A binder for this site on the killer suppression protein HigA from Microcystis faces a mixed chemical problem. Acidic and basic side chains lie close together, beside a small hydrophobic patch and a stretch of exposed backbone. Covering that surface means displacing water, so the binder must offer new partners to the polar groups while fitting closely against the nonpolar ones.

The target sequence, which may be a single domain of the protein, is: MDIVFKEKKFENECNSQRSLKKQYGEKMAKKIRQRLDDLKAVIVLEEMRSLPGRCHELLYNRAGQLSLDLVHPLRLIFEPANIPIPQKADGGIDWKKVTAVVIIGIDDTHD

The starting binder is a nanobody: QVQLVESGGGSVQAGGSLRLSCAASGSSISDYYMAWFRQAPGKGREGVAVIYTKPYYADAVKGRFTISQDNAKNTLYLQMNSLKPEDTAMYYCAAATEVRTPNPDAFASAADYWGQGTQVTVSS

Predicted structure:
């Protein structure tokens, strides 16, 4: 898929494996790289369901965001970046039509 | 913050080429997402090209225009080939620290800093 980063600072960190390791440590840097490479490689978001990292939609105060597992308890948070955002008839995200994502950052969702 | 100054505009015949430059000062261009916009007389400002993880282009300029940047020179470029009369506009560079989509037109609402513009005129 097409990937953009919400924050330029985070994109700059991700463009260098050395910077990722320095900022997040080796284990986190490997996970971040793996998740970003998977997101780049798939054609549509639906394909992420068959890959590691338990890709899923977040609920409540994070509705509209998605999560991929990093090193527990941290997650890679992202959103659909298509305009308009593809929706099913019931208002949920239509993963079969999502072709672009925006990377929000790393967070502990607890939910 | 960052100040942006465009140059390299001018008059050219259809089918010609121009290279626009956007010199940045006050901050490193590498700390920003960078884009080119244009505005024709009596029309709204439209996105031309943006550098995200890769270059993205408006449909009207795909295959003819190339956006690039040189962080060492702190400068953004737009190489414009196969120019058409409809490319006639004032061209602006813009900078943002945050974005939500790869669409060049959507960059305008995210842009924090703008240049003064450089005029491009393409005659038939």
């Amino acid at each position: 898929m097409d990937i953009v980063f919400k924050e330029k600072k985070f994109e700059n960190e991700c463009n260098s494996q050395r910077s990722l390791k320095k900022q997040y440590g080796e284990k986190m840097a490997k996970k971040i790289r793996q998740r970003l490479d998977d997101l780049k490689a798939v054609i549509v978001l639906e394909e992420m369901r068959s890959l590691p990292g338990r890709c899923h939609e977040l609920l409540y105060n994070r509705a509209g965001q998605l999560s991929l597992d990093l090193v527990h308890p941290l997650r890679l948070i992202f959103e659909p970046a298509n305009i308009p955002i593809p929706q099913k008839a019931d208002g949920g995200i239509d993963w079969k039509k999502v072709t672009a994502v925006v990377i929000i950052g790393i967070d502990d969702t607890h939910d | 913050q960052v100040q942006l100054v465009e140059s390299g505009g001018g008059s050219v015949q259809a089918g010609g080429s121009l290279r626009l430059s956007c010199a940045a000062s006050g901050s490193s261009i590498s700390d920003y997402y960078m884009a080119w916009f244009r505005q024709a007389p009596g029309k709204g400002r439209e996105g031309v090209a943006v550098i995200y993880t890769k270059p993205y282009y408006a449909d009207a300029v795909k295959g003819r225009f190339t956006i690039s940047q040189d962080n060492a020179k702190n400068t953004l470029y737009l190489q414009m080939n196969s120019l058409k009369p409809e490319d006639t506009a004032m061209y602006y560079c813009a900078a943002a620290t945050e974005v939500r989509t790869p669409n060049p037109d959507a960059f305008a609402s995210a842009a924090d800093y703008w240049g003064q513009g450089t005029q491009v005129t393409v005659s038939s």

Residues are numbered sequentially along each chain, without an antibody numbering scheme. All structures and effects on binding described here come from computer prediction, not from experiments.

On the target, the site runs from a strand (D2 to F5) through a loop (K6, E7) into a helix (K8, E11, N12), and extends to E79, A81, I83 and A100. The nanobody's CDR1 loop meets the helix, CDR2 meets the strand, and CDR3 stretches from K8 across to I83. This starting design is the current lead until a mutant outranks it.

## Mutant 1: position 100

Replacing R with Y at position 100, in CDR3, leaves the ranking about the same. The binder's R100 forms a salt bridge with the target's E79 and lies against K6, which brings positive charges close together. Tyrosine keeps the contact with K6 but has neither the salt bridge nor the repulsion, and these changes may offset each other. Elsewhere, the binder's Y56 gains a hydrogen bond to the target's D2. The current lead keeps its arginine.

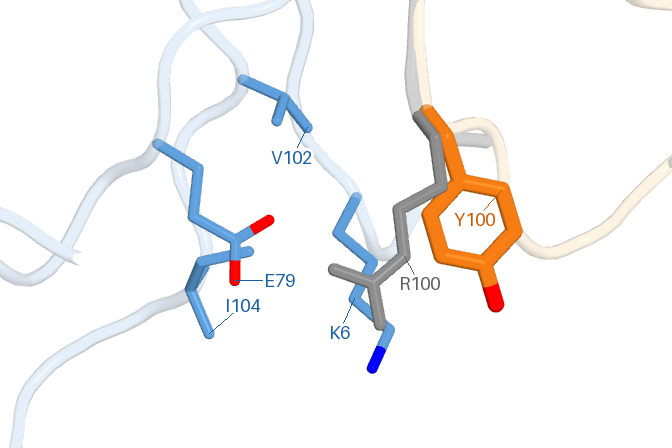
R to Y at position 100, with the old side chain in gray, the new one in orange, and target residues K6, E79, V102 and I104 in blue. Only one of the repeated predictions is pictured each time, with dashes for its possible hydrogen bonds; the text follows the consensus of the predictions, so the two can differ.

## Mutant 2: position 31

With D changed to S at position 31, in CDR1, the mutant ranks level with the current lead. Either side chain only grazes the target's K8 and N12. An aspartate near a lysine can look useful, but this charge appears to contribute little. The replacement is not kept.

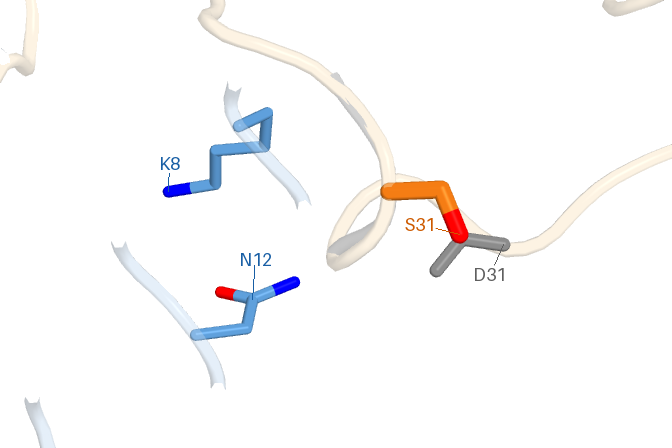
D to S at position 31, beside the target's K8 and N12.

## Mutant 3: position 102

P to R at position 102, in CDR3, ranks worse and is dropped. The proline rests against the target's V4 and A100. Arginine gives up those contacts for a salt bridge with D2, while the binder's Y33 picks up contact with the target's F5. The likely lesson is that a compact ring covering nonpolar surface is worth more here than a charge pair competing with water. Proline may also help by stiffening the loop.

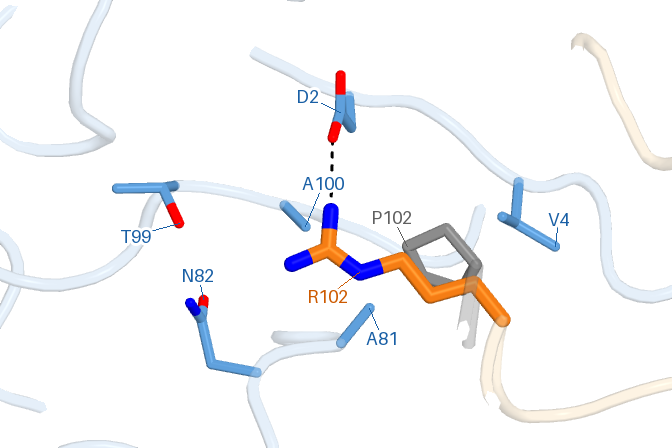
P to R at position 102, with target residues including D2, V4, A81 and A100.

## Mutant 4: position 33

Changing Y to Q at position 33, in CDR1, ranks far worse. In the current lead, Y33 lies against the target's K8 and E11 and hydrogen-bonds to both E11 and the backbone of F5. Glutamine can form hydrogen bonds too, but it is flexible and lacks a broad, flat face. The prediction finds no reliable binding arrangement for this mutant, so its contacts cannot be read.

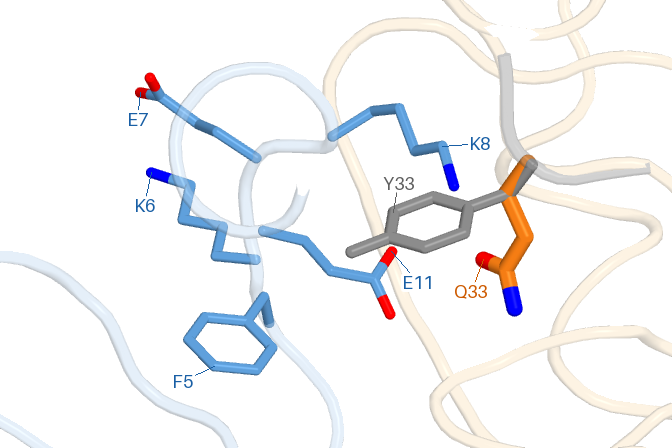
Y to Q at position 33, laid onto the earlier design's pose, with the target's F5, K8 and E11 among the residues drawn.

## Mutant 5: position 33

Y to R at position 33 also ranks far worse than the current lead. Arginine could in principle pair with the target's E11, but it would also bring positive charge near K8 and remove the ring that fits against both. Again the complex is too uncertain to reveal new contacts.

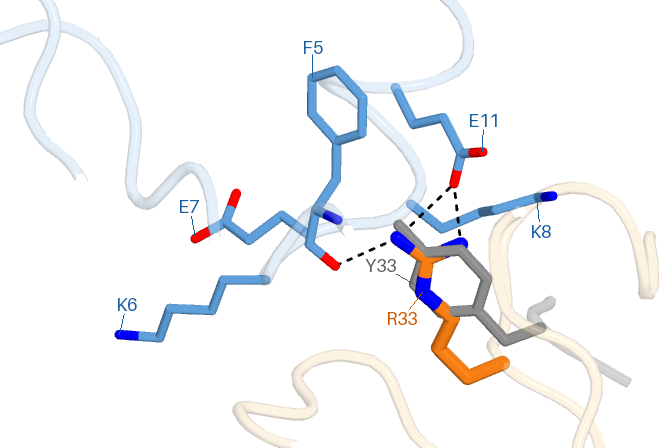
Y to R at position 33, shown with the target's F5 through K8 and E11.

## Mutant 6: position 33

The mutant with Y changed to W at position 33 ranks far worse as well, and cannot be placed dependably on the target. Tryptophan is aromatic, but it is bulkier and has no hydroxyl. Together, these replacements suggest that the site needs tyrosine's particular combination of a flat ring and a well-placed polar tip. Y33 stays.

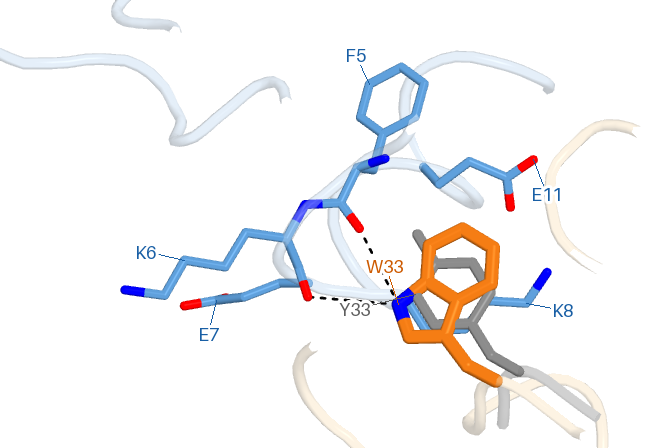
Y to W at position 33, near target residues F5, K8 and E11.

## Mutant 7: position 54

K to N at position 54, in CDR2, makes no real difference to the ranking. The lysine's salt bridge with the target's D2 disappears, and asparagine finds no lasting partner. Next door, the binder's T53 gains a hydrogen bond to the target's E11 and loses contact with F5. Either the salt bridge is worth little or that adjustment compensates for it. The current lead retains K54.

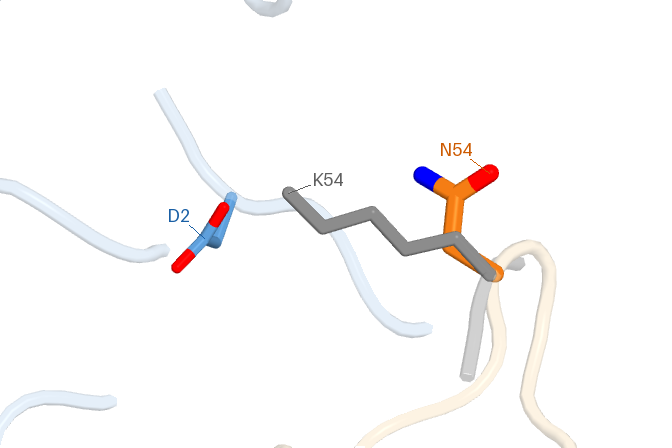
K to N at position 54, with the target's D2.

## Mutant 8: position 101

Replacing T with P at position 101, in CDR3, ranks far worse and is discarded. The threonine hydrogen-bonds to the backbone of the target's A81 and nestles against A81 and I83. Proline has no hydroxyl or backbone NH to donate a hydrogen bond, and it restricts the loop's shape directly before another proline. Either effect could matter, but the mutant yields no trustworthy complex in which to check.

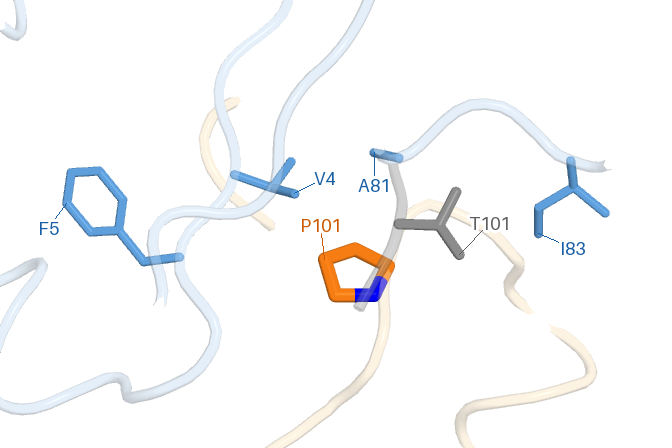
T to P at position 101, with target residues V4, F5, A81 and I83.

## Mutant 9: position 108

A to R at position 108, in CDR3, ranks better, and this mutant becomes the current lead. Neither residue makes sustained contact with the target. The binder's Y56 gains a hydrogen bond to the target's D2, but that bond also appears in mutant 1 without an improvement. The contacts therefore leave the gain unexplained, although an indirect effect on the loop or on overall charge is possible.

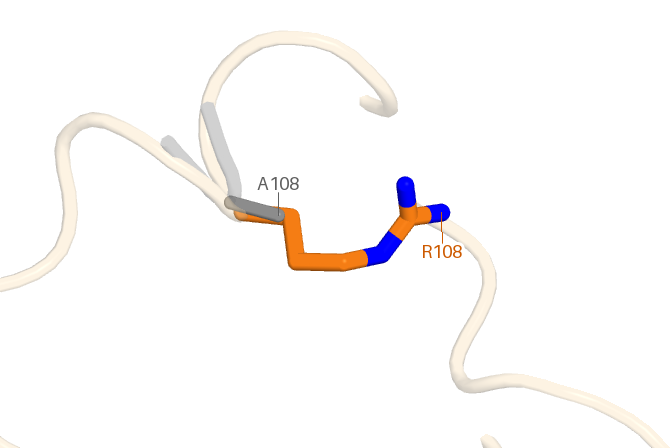
A to R at position 108, with no target residue near enough to draw.

## Mutant 10: position 28

S to T at position 28, in CDR1, ranks about the same as the current lead, which now carries R108. Neither side chain engages the target, so the added methyl group presumably has nothing there to cover. Serine is retained.

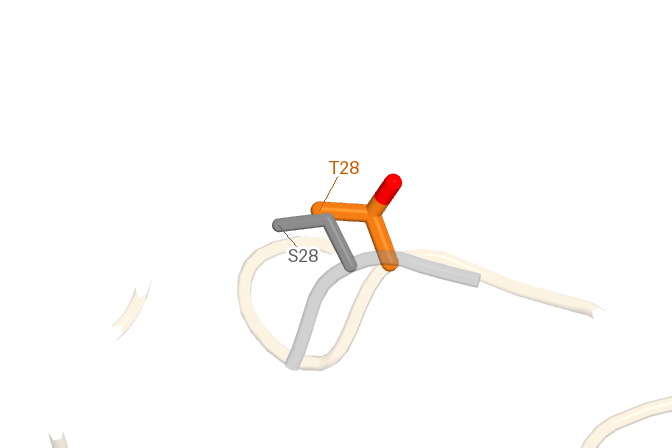
S to T at position 28, with no target residue in range.

## Mutant 11: position 100

Exchanging R for K at position 100 ranks worse, so arginine stays. Lysine preserves the charge, yet it loses both the salt bridge with the target's E79 and the contact with K6, and merely brushes A81 and V102. The hydrogen bond from the binder's Y56 to the target's D2 also goes.

Tyrosine is tolerated here without a salt bridge, albeit in the earlier background. Arginine and tyrosine both have flat groups and both lie against K6, which suggests that this fit matters more than positive charge alone.

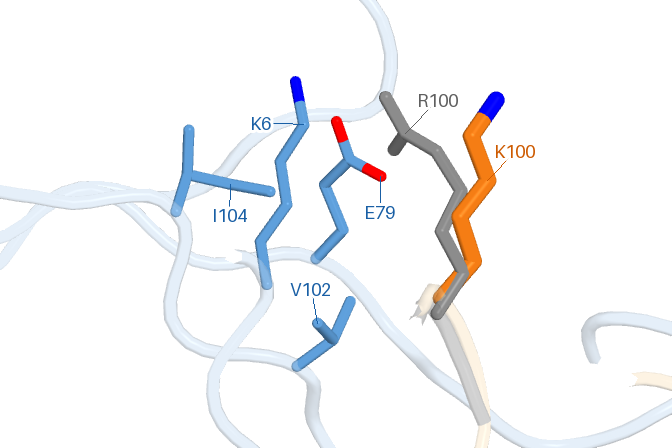
R to K at position 100, with target residues K6, E79, V102 and I104.

## Mutant 12: position 104

With P changed to V at position 104, in CDR3, the mutant ranks far better and takes over as the current lead, keeping R108. Neither proline nor valine has a persistent contact with the target. However, the neighboring binder residue N103 now rests against the target's I83, and Y33 regains the hydrogen bond to E11 seen in the starting design. Removing proline's backbone restriction may let CDR3 settle more favorably, which would explain how a residue outside the interface can influence it.

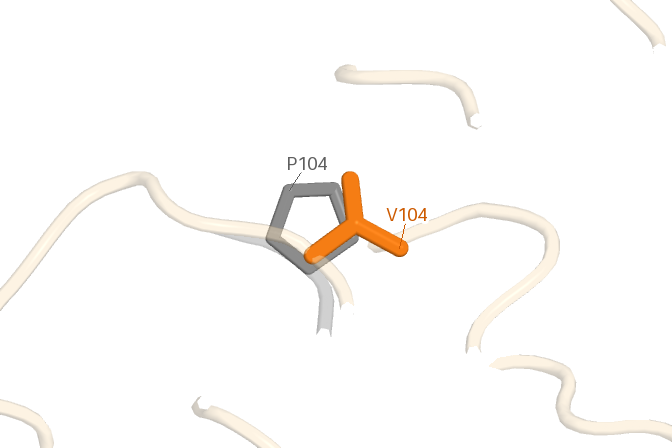
P to V at position 104, with no target residue close enough to show.

## Mutant 13: position 28

S to T at position 28, now in the background of R108 and V104, again leaves the ranking essentially unchanged. The position still sits clear of the target with either side chain, and the replacement is not carried forward.

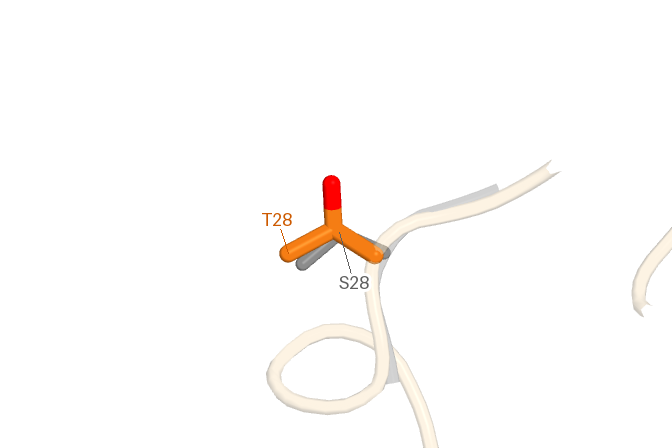
S to T at position 28, again with no target residue within drawing distance.

## Mutant 14: position 53

T to I at position 53, in CDR2, ranks worse and is set aside. Threonine touches the target's F5 and hydrogen-bonds to the backbone of I3. Isoleucine, similarly branched, keeps the F5 contact but loses the hydrogen bond. Extra nonpolar bulk apparently cannot make up for depriving a backbone group of its partner.

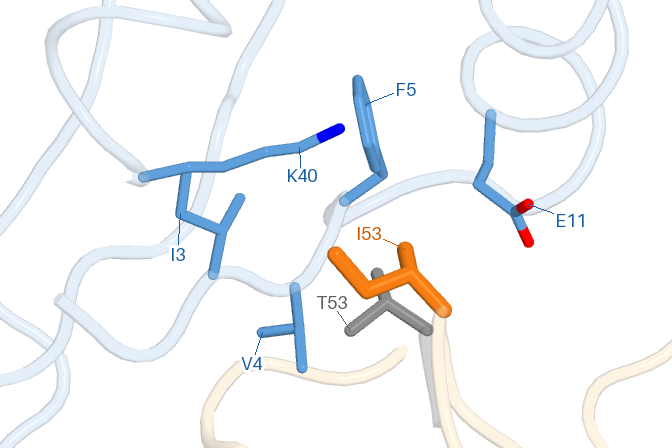
T to I at position 53, with target residues including I3, V4, F5 and E11.

## Mutant 15: position 32

Changing Y to F at position 32, in CDR1, produces a near tie with the current lead. Both rings make only glancing contact with the target's K8, so the hydroxyl seems dispensable. With nothing gained, Y32 remains.

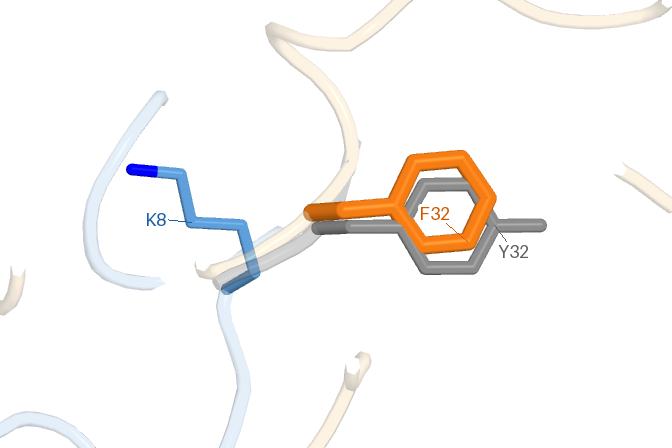
Y to F at position 32, next to the target's K8.

## Mutant 16: position 32

Y to G at position 32 ranks worse and is not adopted. The marginal contact with the target's K8 persists, but other binder residues lose their grip. Y33 no longer lies against E11, T97 loses its backbone hydrogen bond with K8, and V99 slips off V4. Since phenylalanine is tolerated, the ring probably supports the binder's own loops, whereas glycine leaves a gap and adds flexibility.

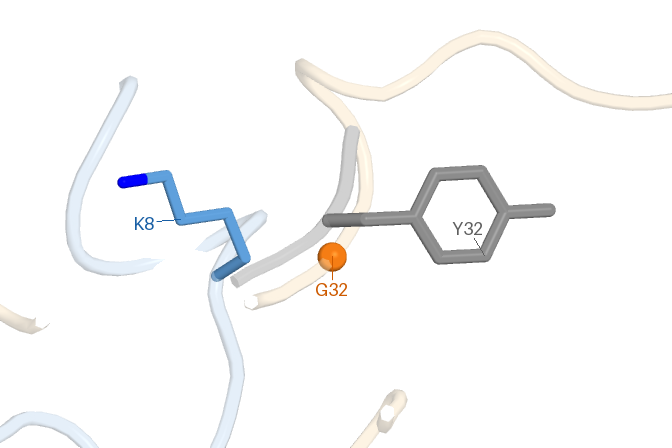
Y to G at position 32, shown with the target's K8.

## Mutant 17: position 30

S to I at position 30, in CDR1, ranks on a par with the current lead, which keeps serine. Both residues hydrogen-bond to the target's N12 through their own backbone. That plausibly explains why a very different side chain is tolerated.

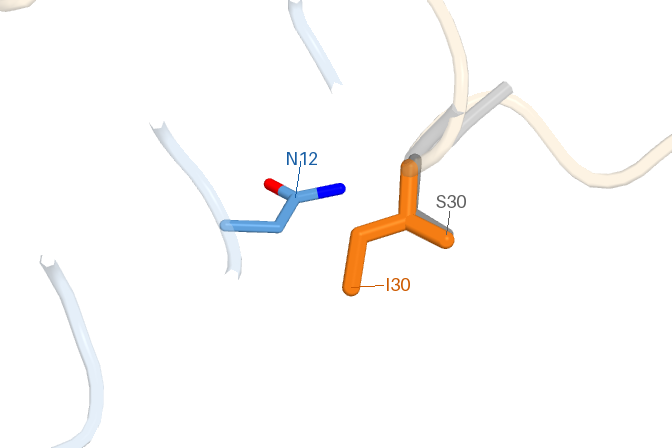
S to I at position 30, with the target's N12.

## What the target wants from a binder

The best design overall is mutant 12, which carries A to R at position 108 and P to V at position 104. It ranks far better than the start and has a confidently predicted interface.

Its sequence is: QVQLVESGGGSVQAGGSLRLSCAASGSSISDYYMAWFRQAPGKGREGVAVIYTKPYYADAVKGRFTISQDNAKNTLYLQMNSLKPEDTAMYYCAAATEVRTPNVDAFRSAADYWGQGTQVTVSS

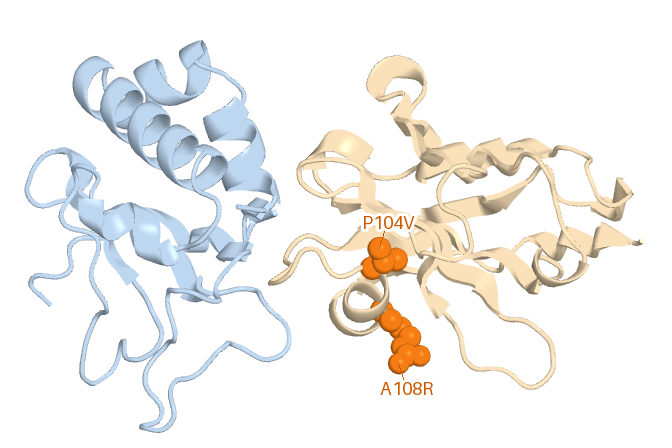
The final complex, with the target in pale blue, the binder in pale orange, and side chains that differ from the start as orange spheres.

The predictions favor a binder that satisfies the target's exposed backbone. Tyrosine at position 33 bonds to F5 while fitting against K8 and E11, and small, hydroxyl-bearing threonines at 53 and 101 bond to I3 and A81. The binder's T97 and V99 pair backbone to backbone with the target's K8 and K6.

Around those bonds, the modelled interface relies on close fit. The binder's Y52, V99 and P102 cover the target's V4, while T101 and N103 meet I83. The predictions prefer a compact proline at 102, a flat-ended side chain such as arginine at 100, and a supporting aromatic ring at 32. Away from direct contact, they favor valine at 104 and arginine at 108. Positions 28, 30, 31 and 54 tolerate the replacements tried.

The changes predicted to do most harm are glutamine, arginine or tryptophan at 33 and proline at 101. The predictions also argue against isoleucine at 53, glycine at 32, lysine at 100, and trading the nonpolar contacts at 102 for a salt bridge.